Q: A tryptophan sits on a helix of the target, beside a strand. What protein is this?

A: It is the stress response protein NhaX from Nitrososphaeria, or possibly one domain of it, and the binder is a nanobody. Structures and outcomes here are all model predictions, so experiments might tell a different story.

Q: These are the sequences, numbered sequentially along each chain rather than by an antibody scheme.

Target: MIKNILVTDDGTEVSNRAFEVASEIAKPCDAHVTLLYVVDLIEDPNTMIFGNNKDLIEKAKLMNLKTSKENQWIKKVQQNINKLNQQNITSESICLTGNAAEKILEYASTKKVDMIVKGSSNRLKGISKIKALGSVTRKVSELADCPVLIVH

Starting nanobody: QVQLVESGGGLVQPGGSLRLSCAASGSIVGKKVMGWYRQAPGKQRELVAHITPSGSTDYADSVKGRFTISRDNAKNTVYLQMNSLKPEDTAVYYCNETIEVTIDGTPRILENPNSWGQGTQVTVSS

How do they meet?

A: The nanobody's CDR3 loop pairs backbone to backbone with the target's strand at Ser93 and Cys95, and lays side chains against the helix carrying Trp73. Each trial alters the working design, the best so far. Swapped residues are the binder's, and the residues they touch are the target's.

Q: The first trial makes Val101Met and Asn112Ala in CDR3. Val101 packs against Trp73 and Ser93, while Asn112 grazes Asn82. What happens?

A: Predicted affinity falls sharply, and no reliable pose emerges. Methionine may fit poorly between helix and strand, but either swap could be responsible.

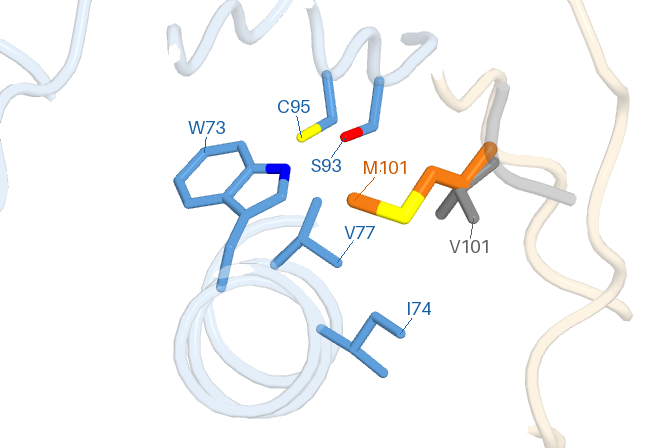
Val101Met near the target's Trp73 and Ser93, with the old side chain gray, the new one orange and target residues blue. Here and below, any dashes link polar atoms that lie close in one sampled model; only those that persist from model to model count as bonds in the text.

Q: What about Asn112Thr alone, replacing that light touch on Asn82?

A: The modelled interaction gets weaker. Threonine makes no lasting contact, and the binder's Lys32 loses its hydrogen bond to Asn85, so the effect may be indirect.

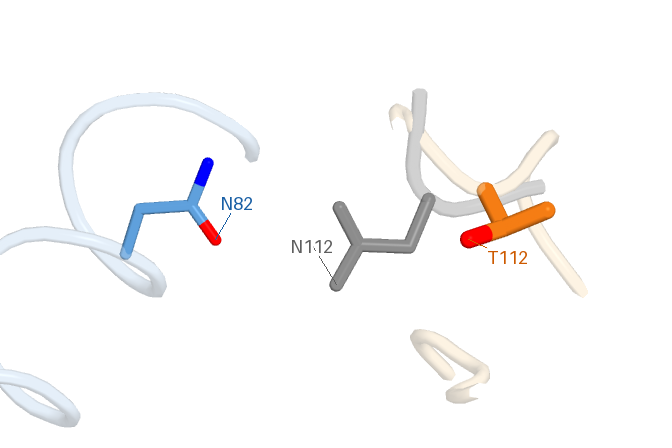
Asn112Thr beside the target's Asn82.

Q: Next come Val101His and Ile103Lys in CDR3. Both old residues lean on Trp73, with Val101 also on Ser93 and Ile103 on Cys95.

A: This is a poorer predicted binder. The pose shifts, His101 hydrogen-bonds to Glu70 and Ser93, and Lys103 forms a salt bridge with Glu70. Neither packs on Trp73, and the polar bonds apparently cannot replace that nonpolar cover.

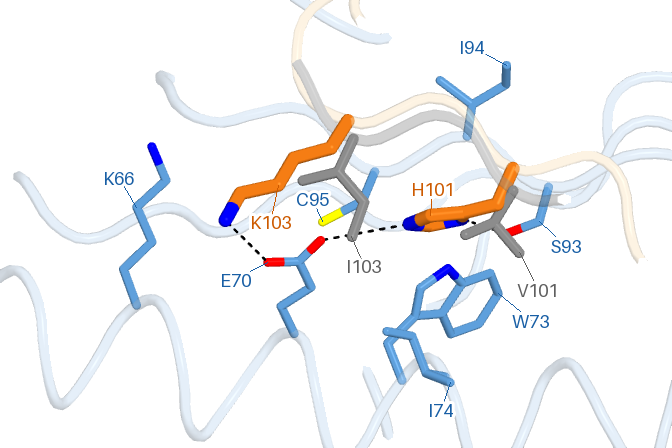
Val101His and Ile103Lys near the target's Glu70, Trp73 and Ser93.

Q: Asp104, in CDR3, forms a salt bridge with Lys66, hydrogen-bonds to Cys95 and Thr97, and sits near the like-charged Glu70. How does Asp104Tyr fare?

A: Predicted affinity is essentially unchanged, and aspartate stays. Tyrosine keeps the backbone bond to Cys95, hydrogen-bonds to Glu70 and packs from Lys66 across to Thr97. That packing and the relief of repulsion probably offset the lost bonds.

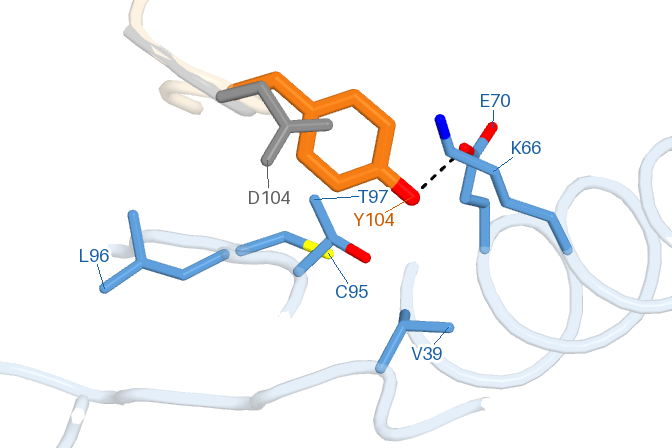
Asp104Tyr among the target's Lys66, Glu70, Leu96 and Thr97.

Q: Now take Ile28Asp in CDR1 with Thr102Ile and Asn112Thr. Ile28 has no stable contact, Thr102 pairs its backbone with Ser93 and Cys95, and Asn112 brushes Asn82.

A: The set is predicted to boost binding and becomes the working design. Asp28 just reaches Asn88, Ile102 keeps the strand pairing, and Thr112 makes no steady contact. The binder's Lys32 loses a hydrogen bond to Asn85, but its Lys31 gains a salt bridge with the target's Asp30 and packs on Asn88 and Thr90. Since Asn112Thr alone is computed to be unfavorable, the gain likely comes from one or both of the others.

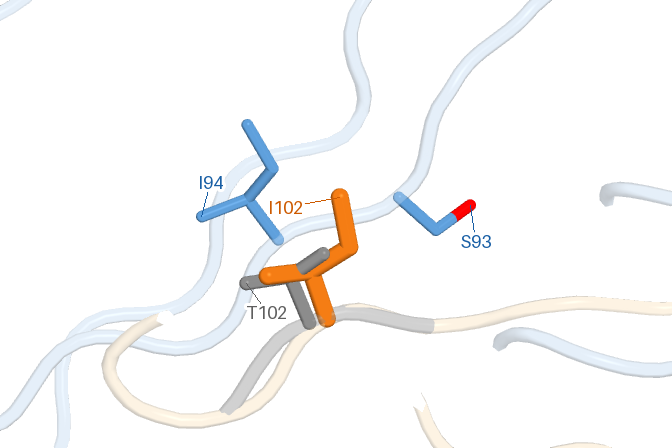
Thr102Ile beside the target's Ser93 and Ile94.

Q: With Thr112 making no steady contact, what does Thr112Arg do?

A: It is computed to be strongly unfavorable. Arginine finds no partner either, and the binder's Lys31 loses its salt bridge to Asp30. Local contacts do not explain so large an effect.

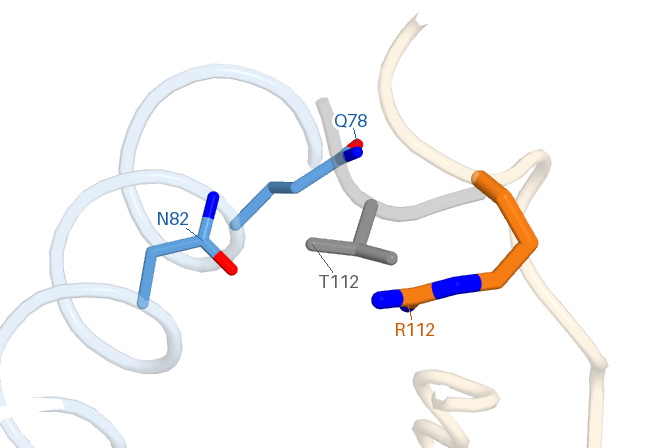
Thr112Arg near the target's Gln78 and Asn82.

Q: Another trial combines Val101Phe, Ile102Tyr and Asp104Leu. The old residues supply packing on Trp73, strand pairing and the Lys66 salt bridge, respectively.

A: The modelled interaction gets much weaker, with no trustworthy pose. Two rings may crowd the strand, and leucine cannot make aspartate's polar bonds, but the causes cannot be separated.

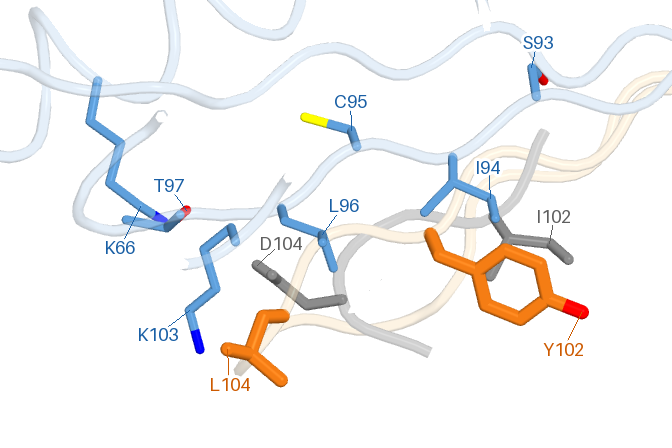
Asp104Leu and Ile102Tyr near the target's Lys66 and its strand from Ser93 to Thr97.

Q: And Ile99Val, Ile102Gly and Pro113Asn, all in CDR3? Ile99 rests on Gln78 and Ile81, Ile102 pairs with the strand, and Pro113 skims Asn82.

A: Predicted affinity falls steeply. Val99 reaches only Ile81, Asn113 has no stable contact, and CDR1 loses contacts with Asp30, Asn85 and Thr90. Gly102 still pairs with the strand, but adding glycine while removing proline may leave the loop too flexible.

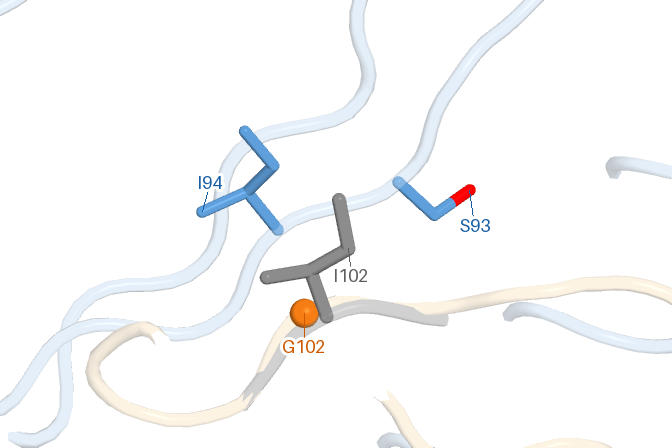
Ile102Gly beside the target's Ser93 and Ile94.

Q: What about Val101Thr by itself, where valine packs on Trp73 and Ser93?

A: The swap is predicted to diminish binding. Threonine hydrogen-bonds to Ser93 but no longer packs on Trp73. The two side chains are nearly the same shape, which suggests that this spot prefers a nonpolar surface.

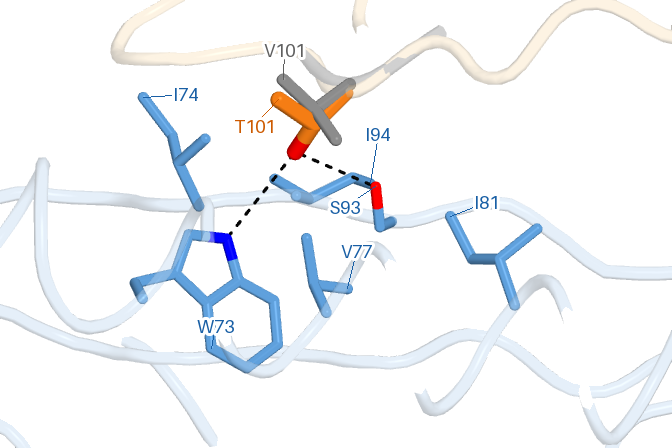
Val101Thr near the target's Trp73 and Ser93.

Q: Glu100, in CDR3, only grazes Ile81 and Ser93. How does Glu100Arg turn out?

A: Predicted affinity rises, and the working design takes the swap. Arginine touches the same residues just as lightly, while the binder's Ile102 gains packing on Glu92 and its Ile99 slips off Gln78. The charge reversal may suit the acidic Glu92, though no salt bridge appears.

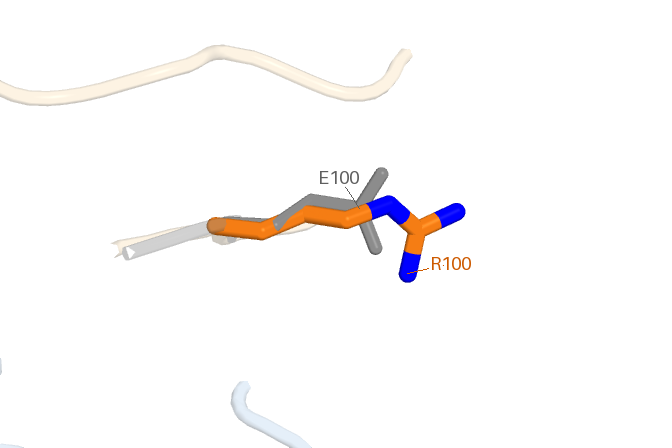
Glu100Arg, with no target residue close enough to be drawn.

Q: Glu111, also in CDR3, makes a backbone hydrogen bond to Gln78. What follows from Glu111Leu?

A: The modelled interaction weakens. Leucine hardly touches Gln78, and the bond is gone, although the binder's Ile99 regains its packing there. Since the bond comes from the backbone, the swap probably shifts the loop.

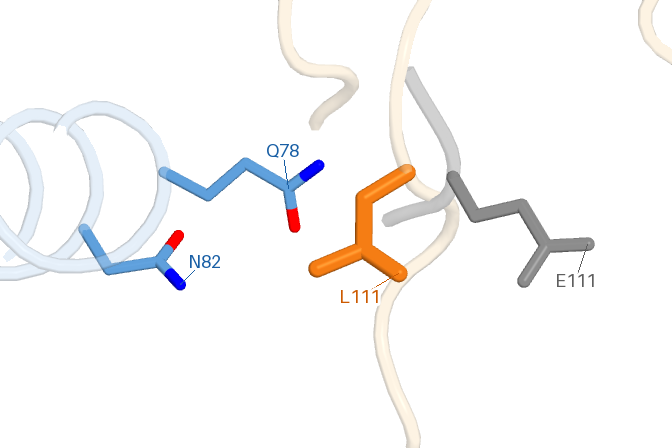
Glu111Leu near the target's Gln78 and Asn82.

Q: Consider Val101Ile with Pro113Glu. Valine sits on Trp73 and Ser93, and proline by now packs on Asn82.

A: The pair gives a better predicted binder and is carried forward. Ile101 keeps both contacts and adds Ile74, the binder's Ile102 gains Ile94, and Glu113 brushes Gln78 and Asn82. The extra carbon plausibly fills space against the helix, though neither swap is tested alone.

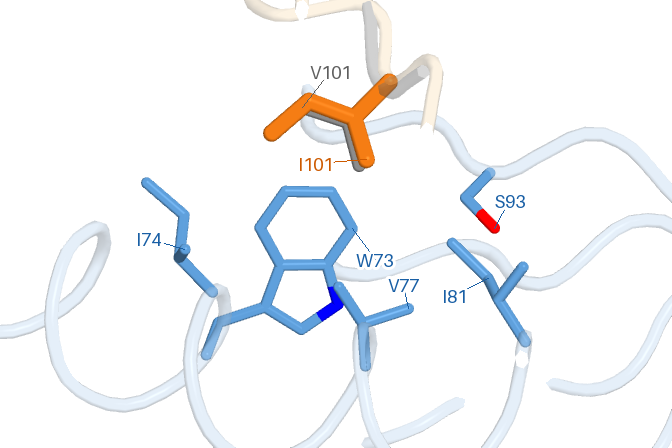
Val101Ile among the target's Trp73, Ile74 and Ser93.

Q: In CDR1, Ser27 grazes Asn88, while Lys32 packs on Asn85 and hydrogen-bonds to its backbone and to Asn88. What do Ser27Glu and Lys32Gly do?

A: They are predicted to diminish binding greatly. Glu27 has no steady contact, and Gly32 scarcely meets Asn85. The binder's Asp28 also leaves Asn88, and its Lys31 loses the Asp30 salt bridge. Removing the lysine side chain may unseat the loop, though Glu27 could contribute.

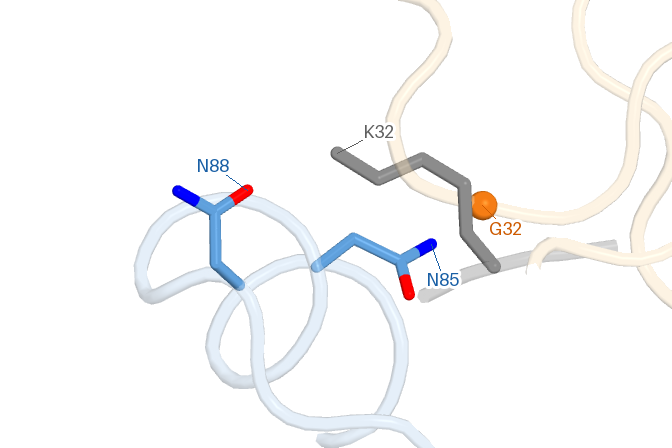
Lys32Gly beside the target's Asn85 and Asn88.

Q: How about Lys32Arg, at that same spot by Asn85 and Asn88, with Pro53Arg in CDR2, where proline rests on Thr90?

A: Together they are computed to be unfavorable. Arg32 holds Asn85 but not Asn88, and Arg53 keeps Thr90 and hydrogen-bonds to the target's His32. Despite new bonds elsewhere to Asn82 and Asn85, the binder's Asp28 loses Asn88 and its Ile102 loses Glu92. Those losses may outweigh the gains.

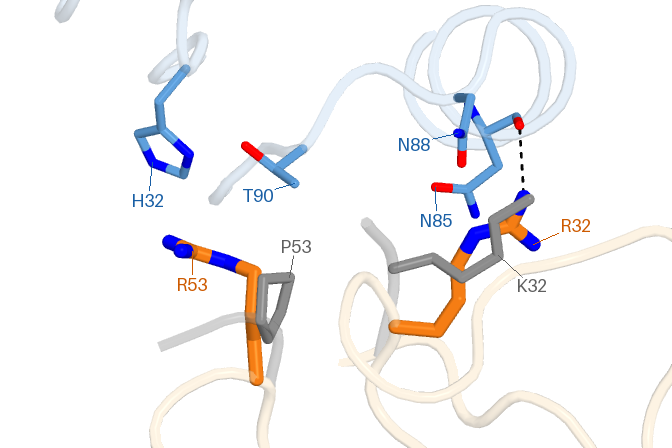
Lys32Arg and Pro53Arg near the target's His32, Asn85, Asn88 and Thr90.

Q: Then come Asp28Ile, Lys32Arg and Ile102Thr. Asp28 packs on Asn88 with a backbone hydrogen bond, Lys32 holds Asn85 and Asn88, and Ile102 lies on Glu92 and Ile94.

A: Predicted affinity falls. Neither Ile28 nor Arg32 holds Asn88, Thr102 keeps only the backbone pairing, and the binder's Pro53 leaves Thr90. Both trials with Arg32 lose Asn88, hinting that lysine fits better, but no single swap can be blamed.

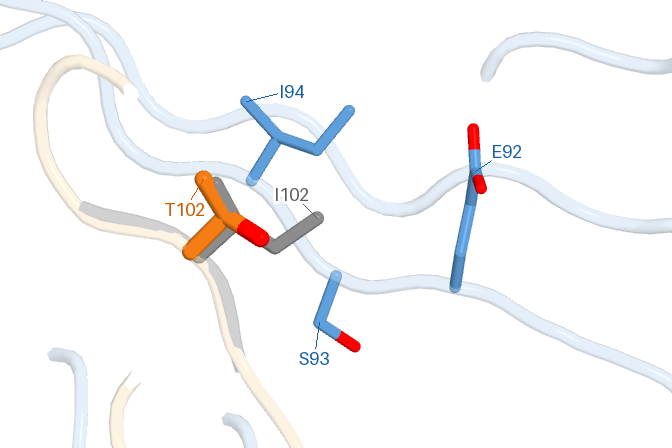
Ile102Thr beside the target's Glu92, Ser93 and Ile94.

Q: What does Asp28Asn do, given aspartate's packing and backbone bond at Asn88?

A: The modelled interaction is about as strong as before, and aspartate stays. Asparagine makes the same contacts, so the negative charge seems dispensable.

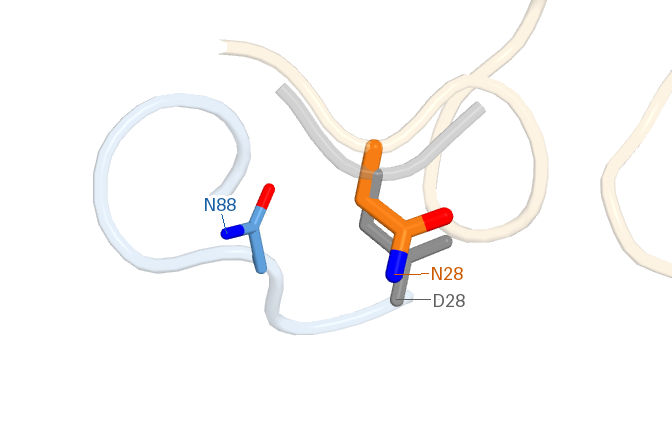
Asp28Asn beside the target's Asn88.

Q: Which design comes out best overall?

A: It is the one carrying Ile28Asp, Glu100Arg, Val101Ile, Thr102Ile, Asn112Thr and Pro113Glu. It is a far better predicted binder than the start, with a confidently modelled interface.

Final nanobody: QVQLVESGGGLVQPGGSLRLSCAASGSDVGKKVMGWYRQAPGKQRELVAHITPSGSTDYADSVKGRFTISRDNAKNTVYLQMNSLKPEDTAVYYCNETIRIIIDGTPRILETENSWGQGTQVTVSS

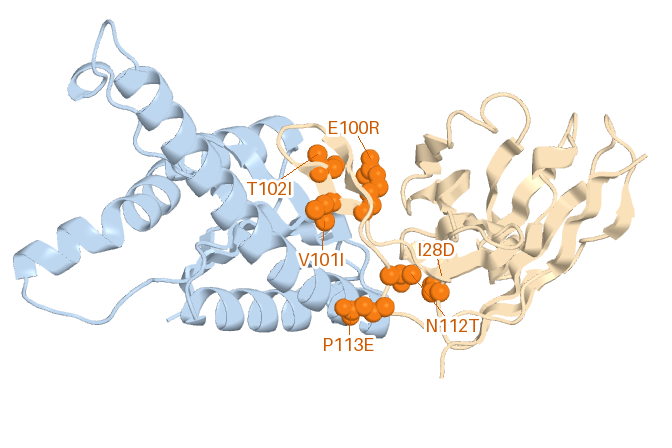
The final complex, with the target pale blue, the binder pale orange and side chains that differ from the start as orange spheres.

Q: What does this target want from a binder?

A: The predictions favor a CDR3 that pairs with the target's strand at Ser93 and Cys95 and covers the neighboring helix with nonpolar side chains. Binder isoleucines do this at 101 and 103 against Trp73, at 99 against Ile81, and at 102 over Glu92 and Ile94, with Leu110 on Ile74. Position 104 accepts aspartate or tyrosine, arginine beats glutamate at 100, and glutamate beats leucine at 111.

In CDR1, they favor Lys31 facing the target's Asp30, Lys32 against Asn85 and Asn88, and aspartate or asparagine at 28. They disfavor a polar residue at 101 and arginine at 112. Less certainly, since these swaps come in groups, they also argue against methionine or phenylalanine at 101, lysine at 103, arginine at 32, and glycine at 32 or 102.